The target is a PRC-barrel domain-containing protein from Actinomycetes, possibly just one domain of it.

Target sequence: MPRPCRQGPPPGTDIVGYKVEATDGSIGKISKHSEEVGASYVVVDTGVWIFGKHVLLPAGTIKMIDLVEEKVYVDRTKDQIKDAPEFDESEHSGEPSYLEQFARYYNQPHM

Starting minibinder: SPPRRRLFMLQIENGTFLVFDKDEDRIYIVNYDSGEIELDIPAEDVSEEFLDELEEEFVRRYPGLRNLFRIFRREFREYIRRRRQ

Predicted complex (target, then binder):
Amino acid sequence: MPRPCRQGPPPGTDIVGYKVEATDGSIGKISKHSEEVGASYVVVDTGVWIFGKHVLLPAGTIKMIDLVEEKVYVDRTKDQIKDAPEFDESEHSGEPSYLEQFARYYNQPHM
Amino acid sequence: SPPRRRLFMLQIENGTFLVFDKDEDRIYIVNYDSGEIELDIPAEDVSEEFLDELEEEFVRRYPGLRNLFRIFRREFREYIRRRRQ
């Protein structure tokens, strides 16, 4: 599991700035794309949806990519994303317990 | 200008993408782990029956995501319709 080589966009696809569509609506735009060893994730700026908040998504939730309209479509609902362990870069940055909770949440088999 | 590829891509299996190339008017099935192109046909040769079969396989693999395949399919039909104009 630490090497999910098929879970994100194809290599070399720059998706920063792309709009993010959950299965039931828009959630914001990708502000960062991190490809750390063992984990690939995106940071989404939610704009007015969750005012002033950024959310973290595993890159593997990205199922469809429109390079013309600059959109990505993820395989989670807005509620599923909103209910994830809260991302707070100032308090949780680099904390192993947060990353473990995050990974466990998104690896649940209830999709 | 022209370096930008006009692609619409749907992951139909881990590492394998159904790709609509709007610049070349082609449909590909590409495995990005091996780099192998598993299908490469003109967009005009894609039948509704072919899309029906792919959709059934997609939904079998990803229950609950039929709407994503339907979005891909709608984009494809809209493109074909415009070209016939």

Every structure and binding outcome here is a computer prediction, not a measurement.

## Step 1: Met9, Leu10 and Ile71

Does the M9Q, L10K, I71A variant gain or lose predicted affinity? It loses a great deal against the reference, the best design so far, and has no reliable pose. In the reference, the binder's first strand pairs with a target strand, with Met9 against the target's Pro10 and Leu67, and Leu10 against Lys63 and Met64. The binder's helical Ile71 covers target Met64 and Tyr73. Making two greasy side chains polar and shrinking a third probably strips away too much packing.

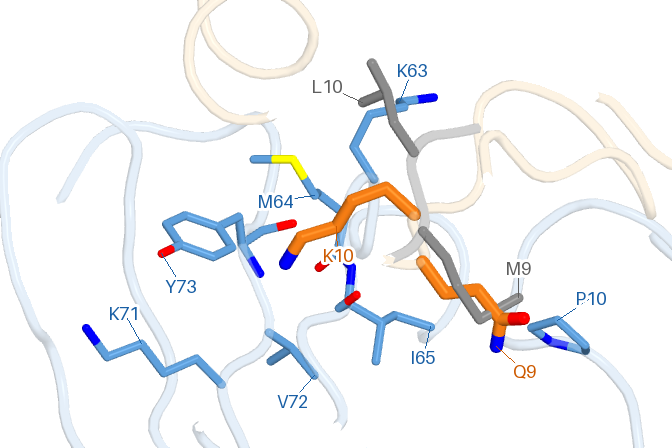
M9Q and L10K laid onto the earlier pose near target Pro10, Lys63 and Met64, with old side chains gray, new ones orange and target residues blue. In every panel, a dashed line is a polar contact in that particular model; the discussion ignores those that don't recur across predictions.

## Step 2: Met9 and Tyr32

Is predicted binding stronger or weaker with M9R and Y32F? Much weaker, with no trustworthy placement. Both original residues lean on the target's Pro10. Phenylalanine keeps the ring, while arginine brings a charge to a nonpolar spot, making it the likelier cause.

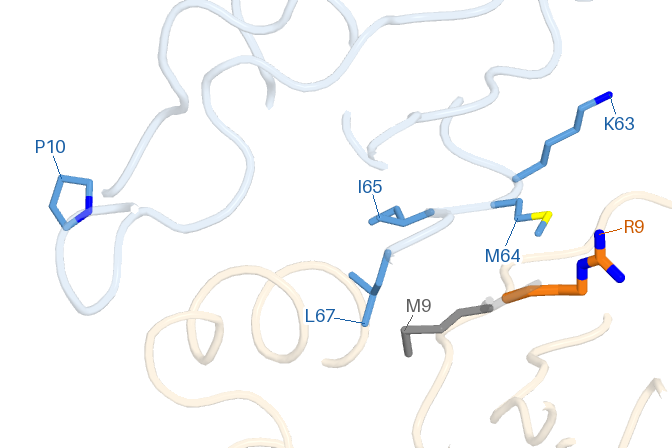
M9R beside target Pro10, Ile65 and Leu67.

## Step 3: Phe17, Ile71 and Phe72

Does predicted binding rise after F17I, I71E and F72H? No, it falls sharply, and the pose becomes uncertain. Binder Phe17, on the second strand, loses the ring it laid against target Pro10. The other edits put polar groups where Ile71 covered the target's Met64 and Phe72 grazed it. Any of these could matter.

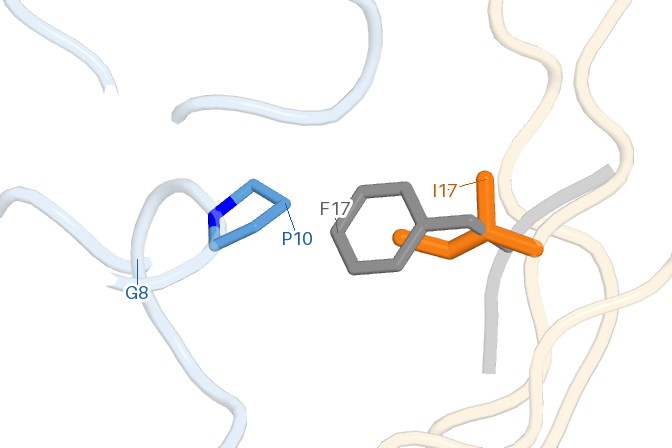
F17I laid onto the earlier pose near target Gly8 and Pro10.

## Step 4: Phe8, Asn14 and Ile71

Do F8N, N14D and I71M gain or lose affinity? The prediction is a heavy loss, without a dependable pose. Binder Phe8 rests on target Met64 and Asp66, a surface that small, polar asparagine would probably cover poorly. The binder's Asn14 only brushes target Gln7, but Ile71 also changes shape, so the cause is unresolved.

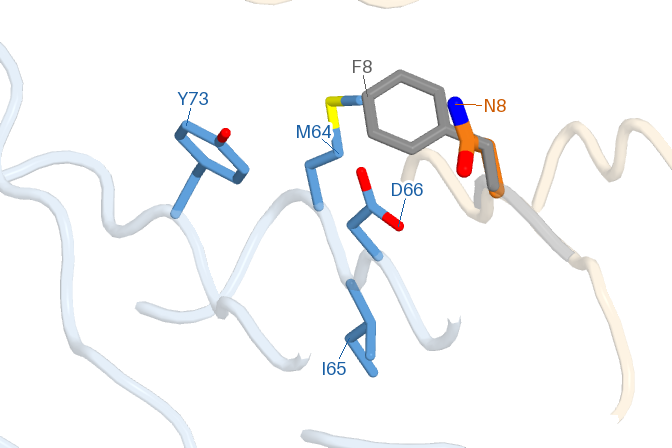
F8N near target Met64, Asp66 and Tyr73.

## Step 5: Phe17, Asp33 and Leu68

Stronger or weaker with F17I, D33L and L68F? Far weaker in the prediction, which cannot settle on a complex. The binder's helical Leu68 fits against target Lys63, Met64 and Tyr73, where a rigid ring may not sit well. Phe17 again loses its ring, while binder Asp33 had no lasting contact to lose.

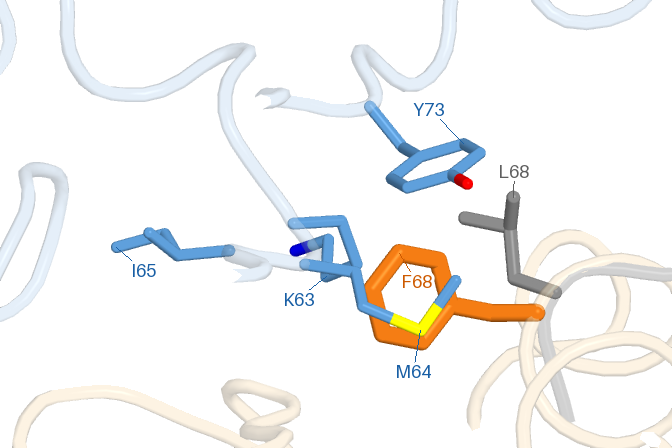
L68F laid onto the earlier pose among target Lys63, Met64 and Tyr73.

## Step 6: Phe17 and Leu65

Does modelled binding rise after F17V and L65K? No, it plunges, leaving no credible pose. The binder's loop residue Leu65 lies against target Asp75, so lysine might seem a natural partner. Any benefit from that charge may be outweighed by lost packing, there or where valine replaces the ring on target Pro10.

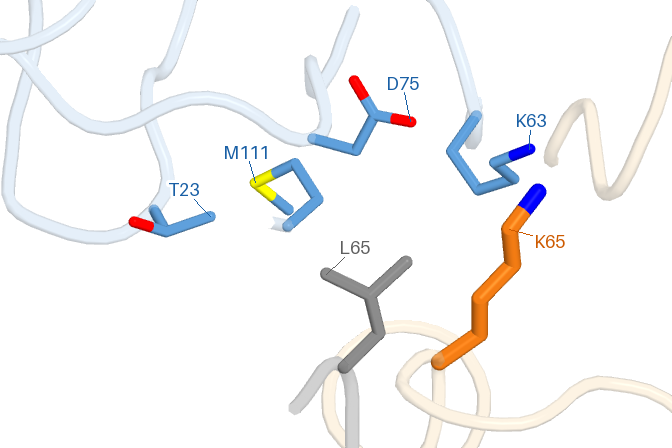
L65K laid onto the earlier pose near target Thr23, Lys63 and Asp75.

## Step 7: Asp33, Pro63 and Phe72

Does the D33T, P63G, F72Y variant gain or lose predicted affinity? It loses a lot and cannot be placed reliably. The contacts explain little: binder Asp33 has no steady partner, and Pro63 and Phe72 only skim the target's Met111 and Met64, respectively. Glycine may loosen the binder's loop, or the added hydroxyl may disturb its fold.

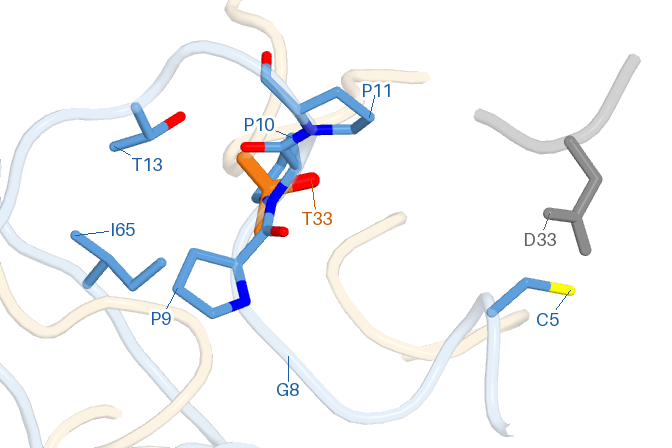
D33T laid onto the earlier pose near target Pro9, Pro10 and Pro11.

## Step 8: Pro3, Met9 and Tyr32

Is computed binding stronger or weaker with P3N, M9L and Y32F? Stronger, and this variant becomes the reference. Binder Leu9 keeps the backbone hydrogen bond to target Ile65 and the contact with Pro10, and packs against Ile65 in place of Leu67. Binder Phe32 stays on target Pro10, and Asn3, like the proline before it, has no steady partner.

A close approach between two negative charges, binder Glu75 and target Asp66, also disappears. Nonpolar side chains seem to suit the area around target Pro10, though no single edit can take the credit.

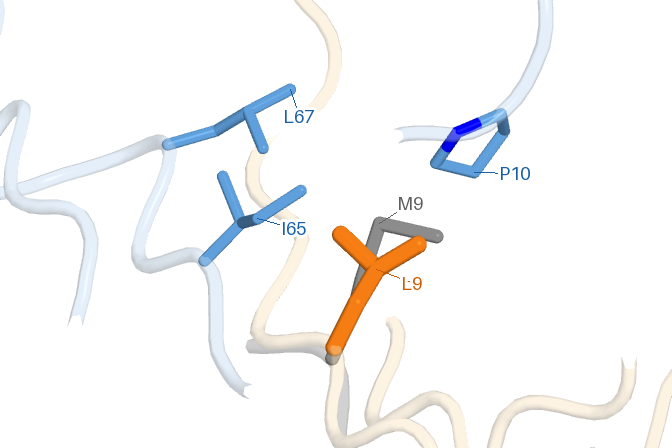
M9L beside target Pro10, Ile65 and Leu67.

## Step 9: Leu7

Does predicted binding rise after L7M? No, it stays about flat, and the reference stands. Methionine keeps the backbone hydrogen bond to target Leu67 but loses the packing against it, and binder Phe8 slips off target Ile65. The backbone seems to matter more here than the side chain.

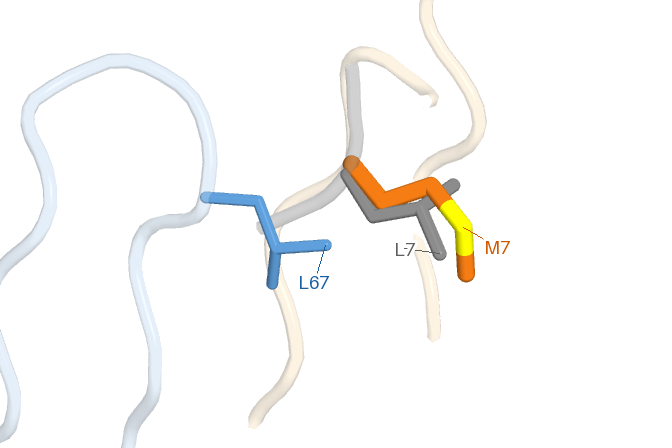
L7M beside target Leu67.

## Step 10: Leu10 and Leu68

Do L10M and L68P gain or lose affinity? The modelled loss is large, and no convincing pose remains. Both binder leucines press on target Met64, with Leu68 also reaching Lys63 and Tyr73. Methionine is a mild swap, whereas proline shortens the side chain and may distort the helix, making it the stronger suspect.

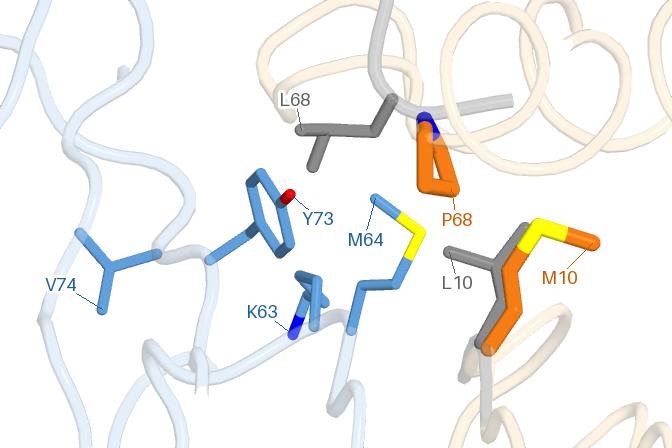
L68P and L10M laid onto the earlier pose near target Lys63, Met64 and Tyr73.

## Step 11: Tyr62, Leu68 and Phe72

Stronger or weaker with Y62F, L68Y and F72Y? Much weaker by prediction, with the placement in doubt. In the reference, binder Tyr62 lies along target Lys63, while Leu68 and Phe72 meet target Met64. Two tyrosines may be too bulky or polar for that patch, though the hydroxyl removed from binder position 62 could also count.

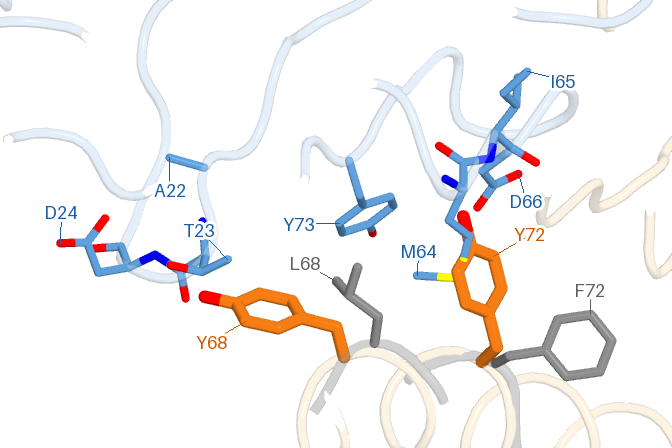
L68Y and F72Y laid onto the earlier pose near target Thr23, Met64 and Tyr73.

## Step 12: Leu7 and Ile71

Does computed binding rise after L7M and I71V? No, it falls, though a pose survives. L7M changes the same contacts as it did alone, when it made little difference, which points to I71V. One carbon smaller, valine still touches the target's Met64 but no longer reaches Tyr73.

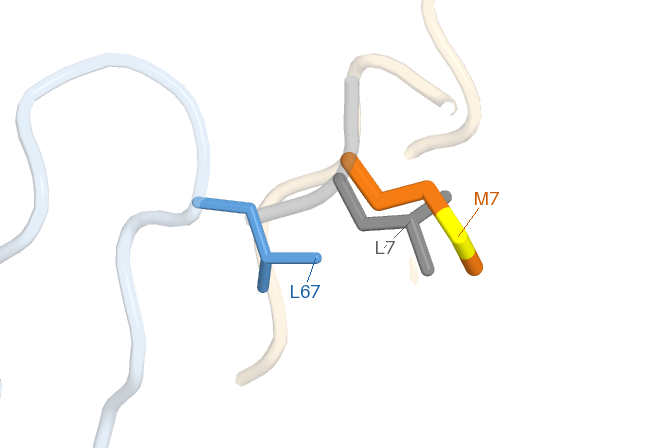
L7M next to target Leu67.

## Step 13: Tyr62

Does Y62E gain or lose predicted affinity? It loses heavily, and the binder has no reliable position. Glutamate could in principle pair with target Lys63, but it removes the ring that lay against that residue. Tyrosine's packing along the lysine is apparently worth more than an opposite charge.

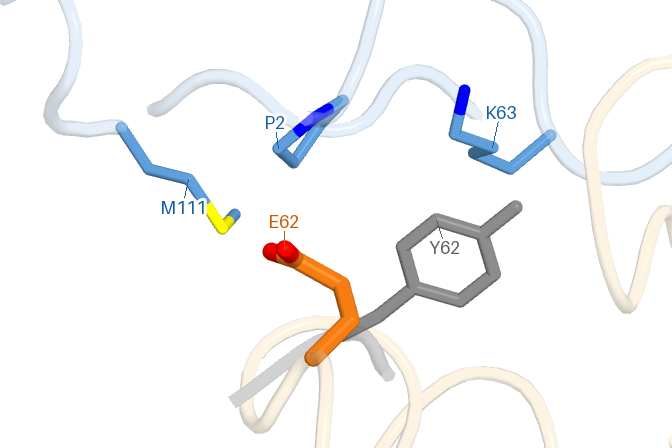
Y62E laid onto the earlier pose near target Lys63 and Met111.

## Step 14: Arg6 and Ile71

Is modelled binding stronger or weaker with R6H and I71E? Far weaker, with no settled pose. Binder Arg6 rests on target Val68, which the shorter histidine may miss. Glutamate puts a charge where Ile71 covered target Met64 and Tyr73, probably a costly place to bury one, though the two effects cannot be separated.

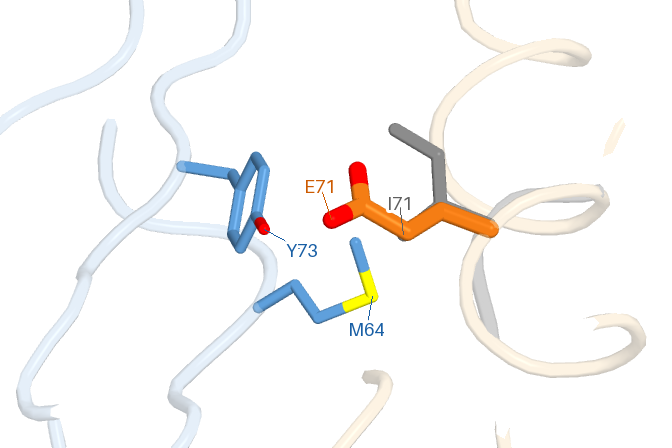
I71E laid onto the earlier pose beside target Met64 and Tyr73.

## Step 15: Gln11

Does predicted binding rise after Q11M? No, it drops steeply, and the complex becomes uncertain. Binder Gln11 packs against target Lys63 and shares a backbone hydrogen bond with it. Methionine could in principle do both, so the contacts leave this loss unexplained. Glutamine's polar tip may suit this end of the strand.

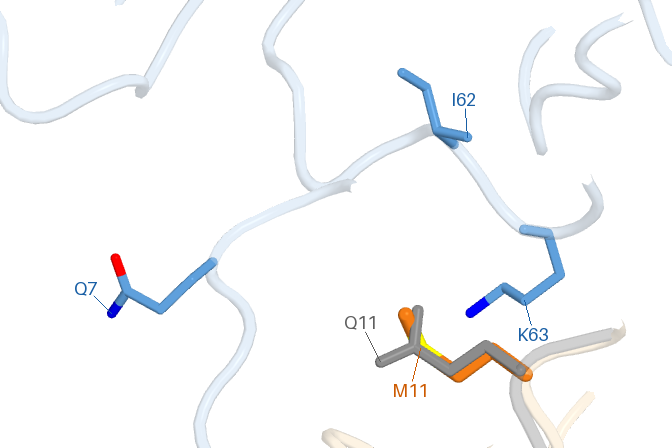
Q11M near target Gln7, Ile62 and Lys63.

## Step 16: Ser1, Tyr62 and Pro63

Do S1T, Y62R and P63R gain or lose affinity? A large loss is predicted, with no believable pose. Binder Ser1 has no steady partner, and Pro63 just grazes target Met111. Losing the binder's Tyr62 ring may again be the problem, perhaps compounded by two positive charges near the target's Lys63.

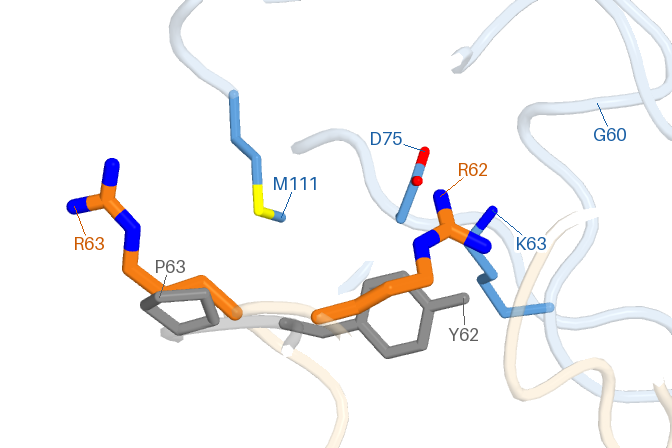
Y62R and P63R laid onto the earlier pose near target Lys63, Asp75 and Met111.

## Step 17: Phe8 and Gly64

Stronger or weaker with F8L and G64S? Stronger in the prediction, so both edits join the reference. Binder Leu8 keeps phenylalanine's contacts with target Met64 and Asp66 but drops the one with Ile65. Binder position 64 has no steady target contact before or after. The contacts don't explain the gain: leucine may fit more comfortably, or serine may stiffen its loop.

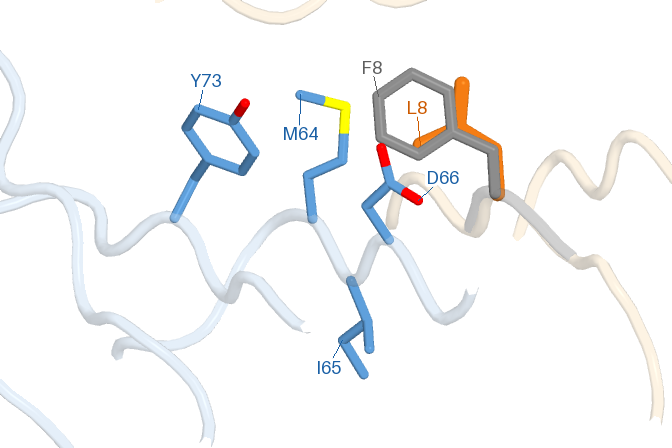
F8L near target Met64, Ile65 and Asp66.

## Step 18: Leu68

Does modelled binding rise after L68V? No, it falls a long way. The binder still docks, but where leucine spanned target Lys63, Met64 and Tyr73, valine reaches only Met64. Valine is also less at home in a helix. With the earlier phenylalanine, proline and tyrosine variants, this suggests that the site needs leucine's particular shape.

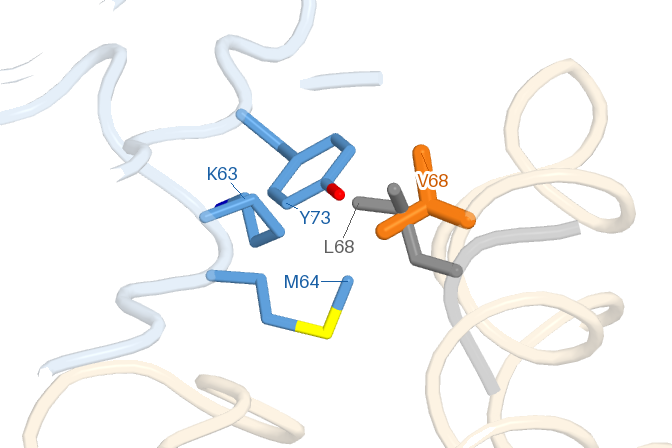
L68V among target Lys63, Met64 and Tyr73.

## Step 19: Pro2

Does P2L gain or lose predicted affinity? It gains, and becomes the reference. The binder's Pro2 had no lasting contact, whereas leucine settles against target Pro10. Binder Ser1 gains a hydrogen bond to the backbone of target Gly12, and binder Leu9 moves from the target's Pro10 to Leu67. The leucine appears to anchor a loose tail, widening the interface.

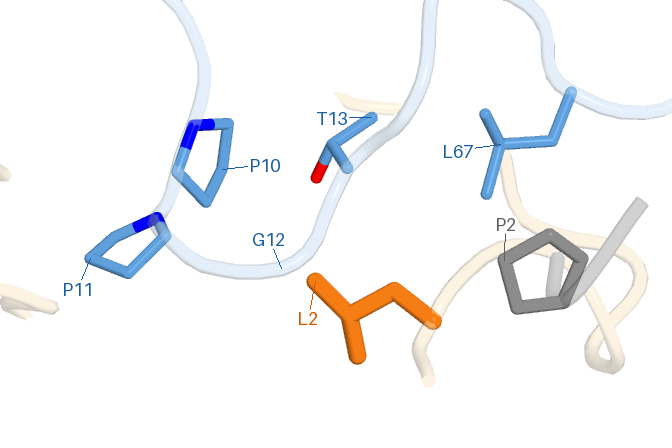
P2L near target Pro10, Gly12 and Leu67, with the old binder laid onto the new pose.

## What this target wants

The best design carries P2L, P3N, F8L, M9L, Y32F and G64S. It has a confidently modelled interface and is predicted to bind far better than the start.

Final minibinder: SLNRRRLLLLQIENGTFLVFDKDEDRIYIVNFDSGEIELDIPAEDVSEEFLDELEEEFVRRYPSLRNLFRIFRREFREYIRRRRQ

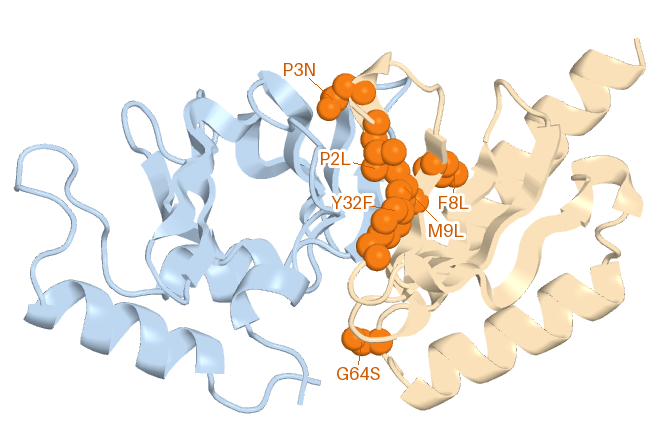
The whole final complex, with the target pale blue, the binder pale orange and side chains that differ from the start as orange spheres.

The predictions favor a binder strand whose positions 7, 9 and 11 form backbone hydrogen bonds with target Leu67, Ile65 and Lys63, respectively. Along that strand, they favor leucines at 8, 9 and 10 and glutamine at 11, while position 7 also accepts methionine.

Two patches flank this pairing. Around the target's Met64 and Tyr73, the preference is for binder Leu68 and Ile71, backed by Phe72, with Tyr62 on nearby target Lys63. Around the target's Pro10, it is for nonpolar cover from binder Leu2, Phe17 and Phe32, although the two rings were only ever edited alongside other residues. In the final model, binder Ser1 and Asn3 add hydrogen bonds to the target's Gly12, Asp14 and Tyr18. Binder Glu75 is once more close to target Asp66, so avoiding that pairing seems not to be essential.

The predictions argue against charged or polar side chains on either greasy patch, against shortening binder Leu68 or Ile71, and against trading Tyr62 for a charge. They favor keeping the snug core and adding nonpolar contact at its edge.